A Nanobody Against a Bacteroidaceae DUF3887 Domain-Containing Protein

The most distinctive feature of this site is a phenylalanine on the surface of a target helix, an aromatic ring set among mostly small and polar neighbors. The target is a DUF3887 domain-containing protein from Bacteroidaceae, and the binder is a nanobody, a single antibody domain that makes contact through three loops (CDR1, CDR2 and CDR3) and part of its framework. Everything said here about structure and binding was computed, and nothing was measured in a laboratory.

Target sequence: MKQMMLLICCLLPIFSSCSSDESSTANFTVRYQEHSPWTIDPAIVETILEYQDQQQLINNSIPITIDHAELTDEDLRDMAMQAAGQAFQNMEKYDYNQVIRDAGLSVSEPVTLTISYQVGLIGNWGDDFISYVSFPLKINLQ

Starting binder sequence: QVQLQESGGGLVQAGGSLRLSCAASGSSIENLLVGWYRQAPGKQREFVAISVKEFEYYAGSVKGRFTISRDNAKNTVYLQMNSLEPEDTAVYYCNVYLDNENYWGQGTQVTVSA

Folding the sequences together gives this model.
């Protein structure tokens, strides 16, 4: 039986129902998975990903805290979806046409670039990546 | 800064439906990550649903019965709850993620009777 019935006081601004200060935090990493169309100039995708890395949108730690003393696999998947949502929101505020234009790149005709990212946890030694969810970002290049 | 006010809670018989609303003010919620959480008496607050643009994700216990949506013109988030069960009884909280901060409403009580 999972111990999801434990009362954990969260660090939320309004503390109306918690009876303890216990919570759990997981640090998620967002990283490139794949893109389409595969025929797009690879320099375009590389430029976008390098920019996202510089802005700490990928390959960076996203902490998610919940009011649970123990984390189940379902909890981790739900938390990874929250991390995905935060990453997606932060990615959407950048003009990627301007990013590739600043790098001297262009497309010959309008195309929708879809980049898929995976969200997961890195093991203690940085070698293991456990992916829980993925999400796409659609960029209309012109 | 955003302020959130939930409404639409109440008493309903099992198998019934309710629609919760969360009116936001202080900032537009368009393109923001929004969500619903719930807490039953004596239990941990638990995730229910989140949405940003076309991205939606639901807790397993509510998938297929609940639908998150929004009306950007009204700056309002909704939770349509169908096929309600007594186990859905809880205080439901709206959440908005803005500028690396989570904002919460005061909650609305949903009670599902057998």

Residues are numbered sequentially along each chain shown. The phenylalanine is F88 of the target. Around it on the helices lie M81, A84 and G85, which offer a nonpolar surface, and Q82, Q86 and Q89, which offer hydrogen-bonding groups. Acidic residues, D78 and E92 on the helices and D67 in a loop, ring the site. In the starting model, the binder's CDR2 residues V52 and K53 lay against F88, L33 of CDR1 rested on G85 and Q86, and Y97 of CDR3 hydrogen-bonded to Q86. In the framework, R45 formed a salt bridge with D67. Mutations were tried in turn, each candidate being compared with the parent sequence, meaning the best design so far.

1. The first candidate carried K53N, in CDR2. The likely effect of K53N was that binding would get stronger, and the mutation was carried forward. In the starting model, the binder's K53 formed a salt bridge with the target's E92 and also contacted F88. N53 replaced the salt bridge with a hydrogen bond to E92, while the neighboring E54 moved against F88 as the whole binder shifted. An uncharged amide can still hydrogen-bond to an acid, which may be why losing the charge was tolerated. The contacts do not show why the result was an improvement.

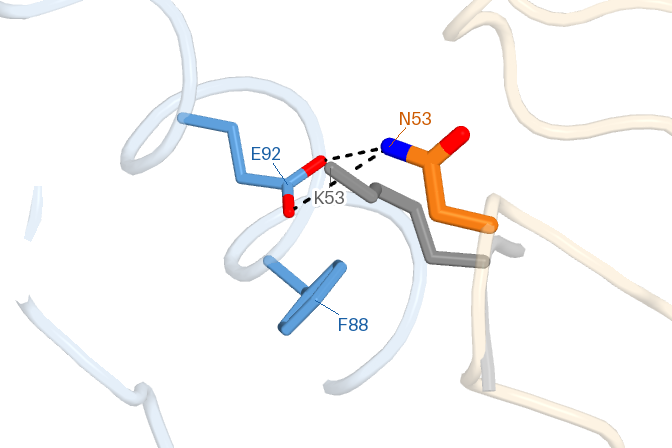
Close-up of K53N near target residues F88 and E92, with the old side chain in gray, the new one in orange and the target in blue. In every panel, a dashed line is a polar contact in that particular model; the discussion ignores those that don't recur across predictions.

2. The second candidate changed CDR1 by L33F. In summary, for L33F and predicted binding to the target, the direction was downward, and steeply so; the parent sequence stayed as it was. L33 had rested on the target's G85 and Q86, while its backbone hydrogen-bonded to Q89. With F33, the model no longer settled on a reliable placement of the binder. A plausible reason is size: the phenylalanine ring is bulkier than leucine and may not have fitted in the same space.

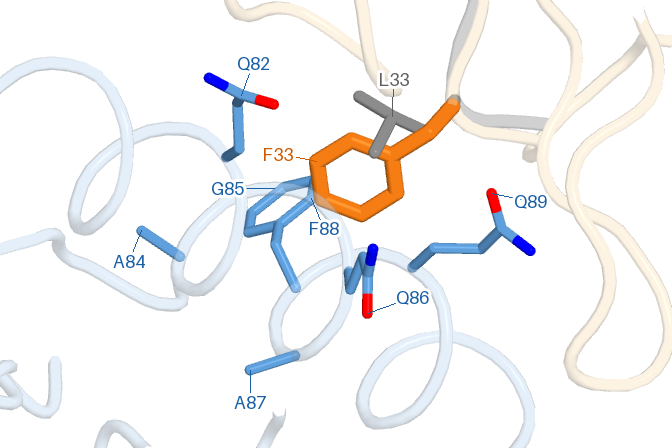
Close-up of L33F, with the variant laid onto the earlier design's pose, near target residues G85, Q86 and Q89.

3. The third candidate carried E54N, in CDR2. Adding E54N to the binder was expected to make binding much weaker, so it was not kept. In the parent sequence, E54 lay against F88 but also sat close to the target's E92, a pairing of like charges. N54 removed that repulsion, yet it made no lasting contact with the target. The lost contact with F88 may have contributed, though it hardly accounts for so large a drop.

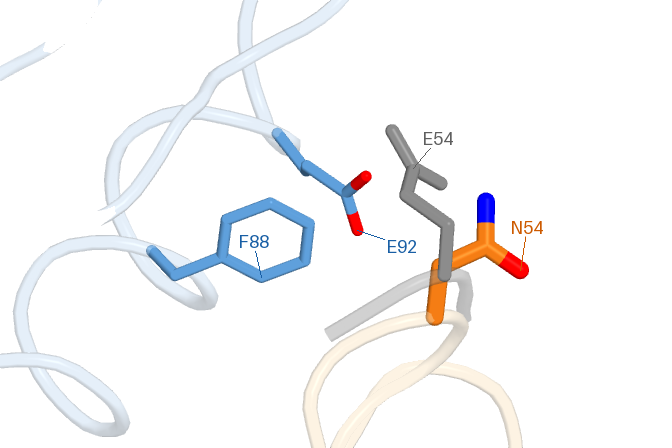
Close-up of E54N near target residues F88 and E92.

4. The fourth candidate carried N31S, in CDR1. Carrying N31S, the binder was predicted to form an interaction with the target weaker than that of the parent sequence, which was retained. Both N31 and S31 only grazed the target's Q89. The one loss was at a distance, where the binder's E54 no longer touched F88. The direct contacts at position 31 therefore do not explain the result.

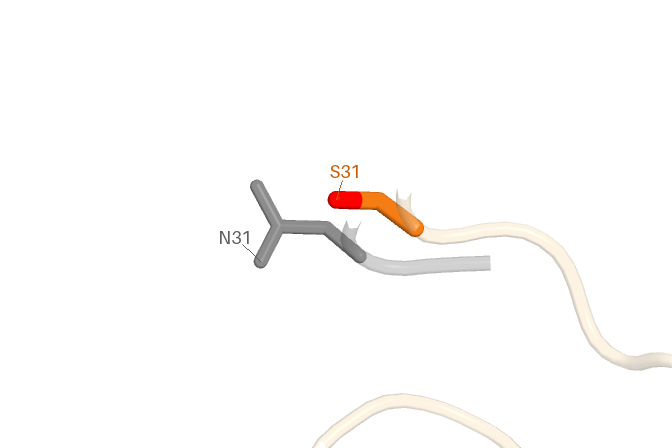
Close-up of N31S, where no target residue is close enough to be drawn.

5. The fifth candidate carried L32N, also in CDR1. The L32N variant was set against the parent sequence, and its computed binding to the target was inferior; the parent sequence again stood. L32 was at the margin of the interface, making slight contact with the target's Q89, and N32 did much the same. Asparagine is polar where leucine is nonpolar, but the contacts reveal no particular penalty for the exchange.

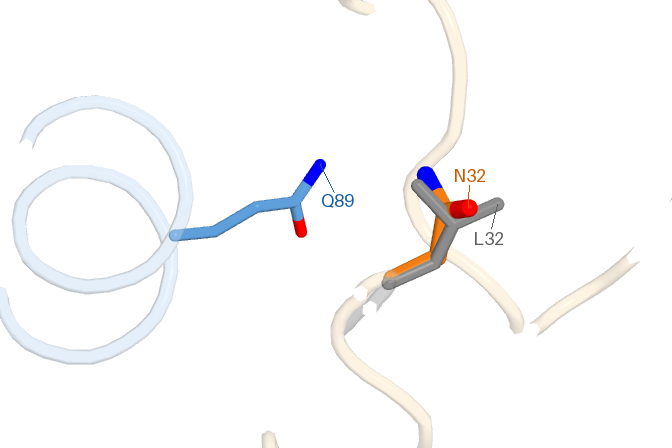
Close-up of L32N near target residue Q89.

6. The sixth candidate combined E54D/Y57L/N100L, two mutations in CDR2 and one in CDR3. This variant was predicted to bind far more weakly than the parent sequence, and it was set aside. Y57 had hydrogen-bonded to the target's D78 and rested on D78 and M81. E54 had touched F88, and N100 had been only marginally in contact with N90. The model gave no dependable placement for the triple variant. Leucine's side chain cannot form the hydrogen bond that Y57 made to D78, which may have mattered, but the three mutations were not separated.

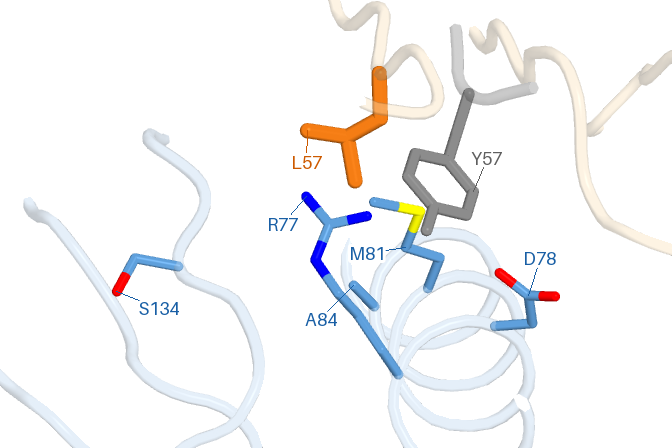
Close-up of Y57L near target residues R77, D78 and M81.

7. The seventh candidate combined L32I/F55L/Y57V, one mutation in CDR1 and two in CDR2. The likely effect of the three together was that binding would get much weaker, and the parent sequence was kept. F55 had covered a broad nonpolar patch of the target, formed by M81, A84, G85, F88 and F135, while Y57 held D78 by a hydrogen bond. Both aromatic rings were removed at once, and the predicted placement became unreliable. Loss of aromatic surface and of the tyrosine's hydrogen bond is a reasonable inference, but the blame cannot be divided among the mutations.

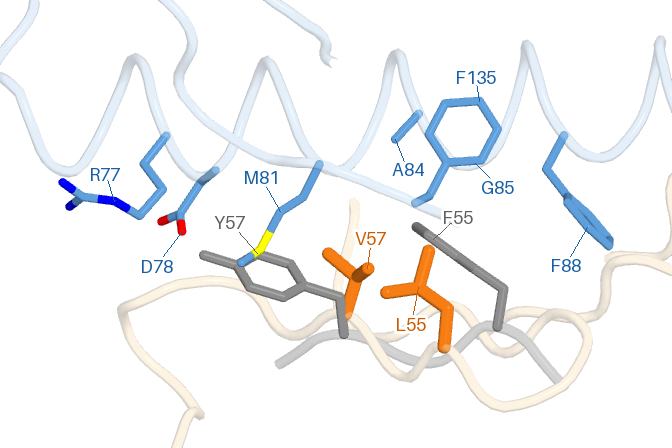
Close-up of F55L and Y57V near target residues D78, M81, G85, F88 and F135.

8. The eighth candidate carried I50L, in CDR2. In summary, for I50L and predicted binding to the target, the direction was essentially flat, and the parent sequence was not replaced. I50 had rested on the target's Q82; L50 reached both Q82 and M81. Elsewhere, N53 gained contact with F88 and F55 with P136, while E54 moved away from F88 and E92, and F55 lost M81. Isoleucine and leucine are nonpolar isomers, so a small net effect is unsurprising.

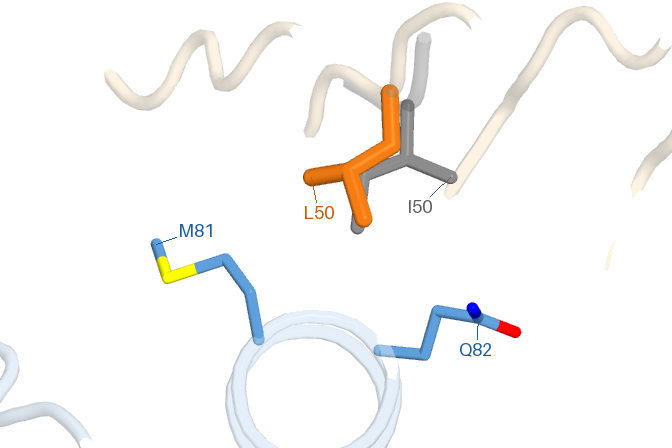
Close-up of I50L near target residues M81 and Q82.

9. The ninth candidate carried N31P, in CDR1. Adding N31P to the binder was expected to make binding weaker, and the mutation was dropped. As with serine at this position, the new residue made only glancing contact with the target's Q89. N53 now reached F88, while E54 withdrew from it. These changes roughly offset each other on paper, and the contacts leave the decline unexplained.

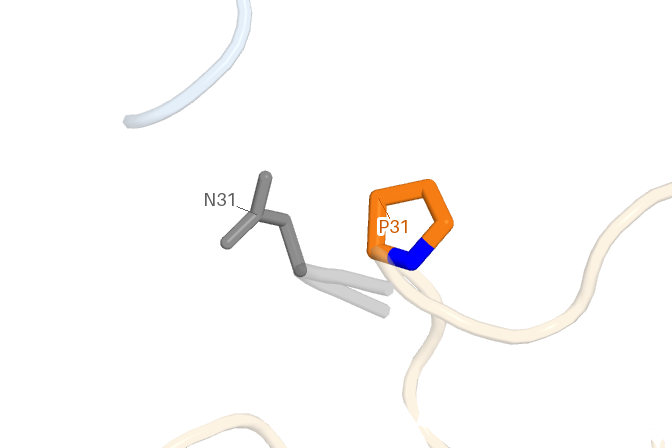
Close-up of N31P, where no target residue is close enough to be drawn.

10. The tenth candidate carried Y97L, in CDR3. Carrying Y97L, the binder was predicted to form an interaction with the target far weaker than that of the parent sequence, which remained in place. Y97 had both hydrogen-bonded to and lain against the target's Q86, and its backbone had hydrogen-bonded to Q89. With L97, no trustworthy placement was found. Leucine is nonpolar and its side chain cannot hydrogen-bond to Q86, which probably contributed to the loss.

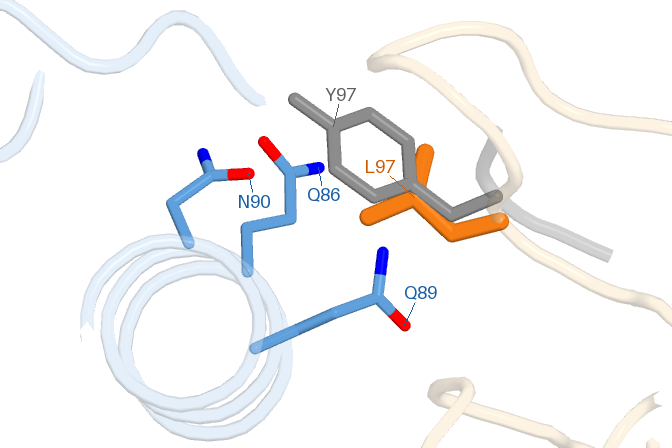
Close-up of Y97L near target residues Q86, Q89 and N90.

11. The eleventh candidate carried F55M, in CDR2. The F55M variant was set against the parent sequence, and its binding to the target was computed to be inferior, so F55 was retained. M55 kept contact with the target's F88 and F135 but gave up M81, A84 and G85. The binder shifted, and the salt bridge between its R45 and the target's D67 was lost. Methionine is nonpolar but lacks an aromatic ring, so it may have been a poorer cover for this patch.

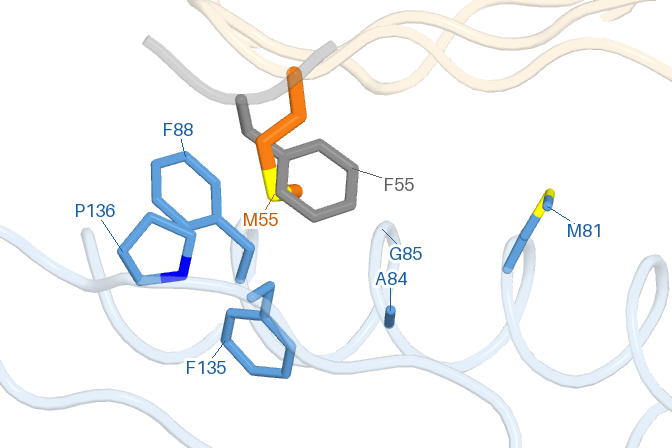
Close-up of F55M near target residues M81, A84, G85, F88 and F135.

12. The twelfth candidate combined L33N/Y97F/N102D, one mutation in CDR1 and two in CDR3. The computed binding of this variant was far weaker than that of the parent sequence, and it was not adopted. L33 had rested on the target's G85 and Q86, Y97 had hydrogen-bonded to Q86, and N102 had been at the edge of contact with Q86. The model could not place the variant with confidence. N33 put a polar group where a nonpolar one had been, and F97 lacked the tyrosine's hydroxyl group; either change could have hurt, but the test did not isolate them.

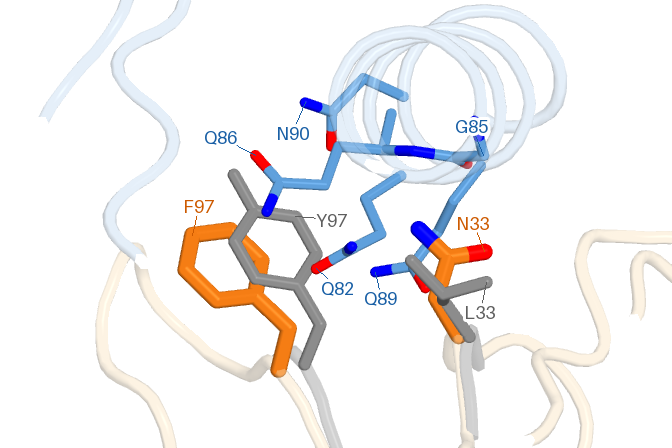
Close-up of L33N and Y97F, with the variant laid onto the earlier design's pose, near target residues G85, Q86 and Q89.

13. The thirteenth candidate combined N31S/V52F/F55I, one mutation in CDR1 and two in CDR2. The likely effect of the three together was that binding would get stronger, and the variant became the new parent sequence. V52 had touched the target's F88 and Q89. F52 now covered M81, A84, G85, F88 and F135, the very patch F55 had covered, while I55 was left only lightly touching F135 and P136. The binder shifted, Y57 gained contact with R77, and the backbone of G60 hydrogen-bonded to E74. In exchange, N53 lost its hydrogen bond to E92 but reached F88. The aromatic ring had in effect moved from position 55 to position 52, which may have helped, though no single mutation can be credited.

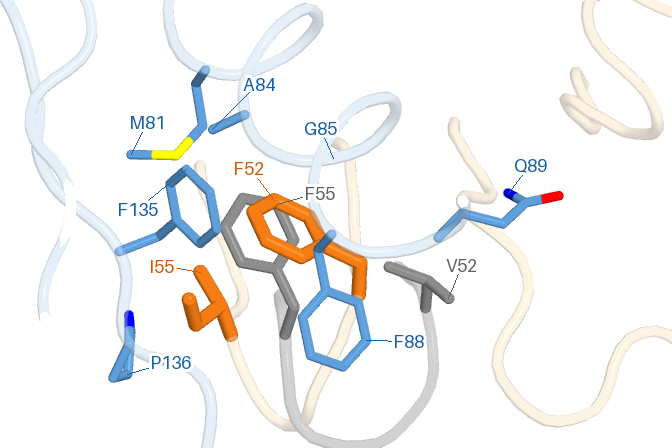
Close-up of V52F and F55I near target residues M81, A84, G85, F88 and F135.

14. The fourteenth candidate combined L33R/F52Y/Y97N, with one mutation in each CDR. In summary, for L33R/F52Y/Y97N and predicted binding to the target, the direction was sharply downward, and the parent sequence was unchanged. L33 had rested on the target's G85 and Q86, F52 on the nonpolar patch around F88, and Y97 had hydrogen-bonded to Q86. No reliable placement survived the three mutations. R33 brought a large, charged side chain to a spot that had held a nonpolar one, a likely but unisolated cause.

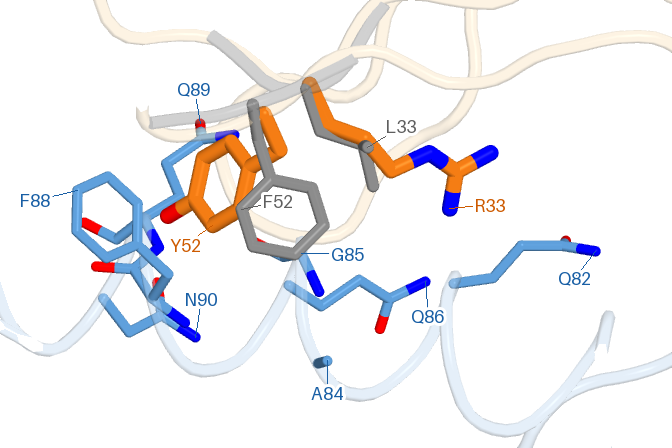
Close-up of F52Y and L33R, with the variant laid onto the earlier design's pose, near target residues G85, Q86 and F88.

15. The fifteenth candidate carried I50L, now on a parent sequence with F52 and I55. Adding I50L to this binder was expected to make binding tighter, and it was carried forward. Both I50 and L50 rested on the target's M81 and Q82, and no other contact changed appreciably. The same mutation had made little difference in the earlier parent sequence, so its effect seems to depend on its surroundings. The contacts themselves do not explain the gain.

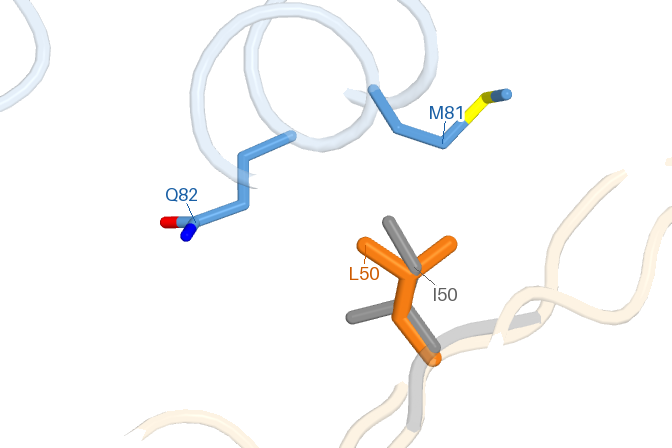
Close-up of I50L near target residues M81 and Q82.

16. The sixteenth candidate combined F52M/Y97R/L98I, one mutation in CDR2 and two in CDR3. Carrying all three, the binder was predicted to form an interaction with the target far weaker than that of the parent sequence, which was kept. M52 retained the target's A84, G85, F88 and F135 but lost M81. R97 hydrogen-bonded to Q82 and Q86, and its backbone still hydrogen-bonded to Q89, but it no longer lay against Q86. I98, like L98, made only slight contact with Q89. Loss of the two aromatic rings may have contributed, but the many surviving contacts do not account for so large a fall.

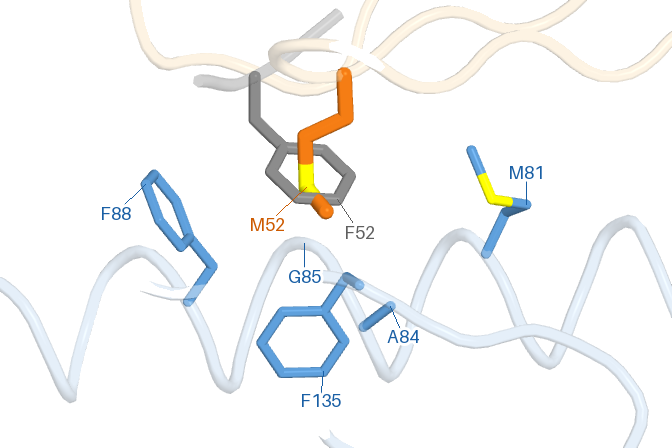
Close-up of F52M near target residues M81, A84, G85, F88 and F135.

The best design overall was the one reached with I50L in the fifteenth trial. It differed from the starting binder by N31S, I50L, V52F, K53N and F55I, and was predicted to bind far better.

Final binder sequence: QVQLQESGGGLVQAGGSLRLSCAASGSSIESLLVGWYRQAPGKQREFVALSFNEIEYYAGSVKGRFTISRDNAKNTVYLQMNSLEPEDTAVYYCNVYLDNENYWGQGTQVTVSA

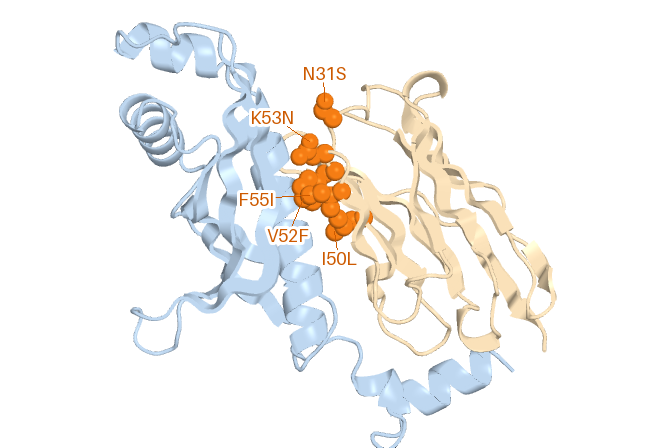
The whole final complex, with the target in pale blue, the binder in pale orange and the side chains that differ from the start shown as orange spheres.

What this target wants from a binder, as far as the predictions favor anything, is an aromatic ring over the nonpolar patch of M81, A84, G85, F88 and F135. Phenylalanine served there, first from position 55 and later from position 52. Methionine at 55 was predicted to be worse while that residue covered the patch; the failures of tyrosine and methionine at 52 came alongside other mutations and are less certain.

Two positions appeared least tolerant. Position 33 favored leucine against G85 and Q86: phenylalanine alone was predicted to be far worse, and asparagine and arginine failed in combinations. Position 97 favored tyrosine, which both hydrogen-bonded to Q86 and lay against it: leucine alone was predicted to be far worse, and phenylalanine, asparagine and arginine failed in company. Tyrosine at 57, facing D78, also looks worth keeping, though its replacements were never tested singly.

Around these positions, leucine at 50 suited M81 and Q82, with a predicted gain only once S31, F52 and I55 were present. Asparagine was favored over lysine at 53, and glutamate over asparagine at 54, despite the nearby acid E92; simple charge matching was thus a poor guide here. At the edge, L32 was better left alone, while serine at 31 was unfavorable by itself but present in a successful combination. The framework residue R45, paired with D67 in the final model, was never mutated, so its importance is inferred from contacts alone. The predictions advise against removing the aromatic cover, placing polar or bulkier groups at 33, or giving up the tyrosine at 97.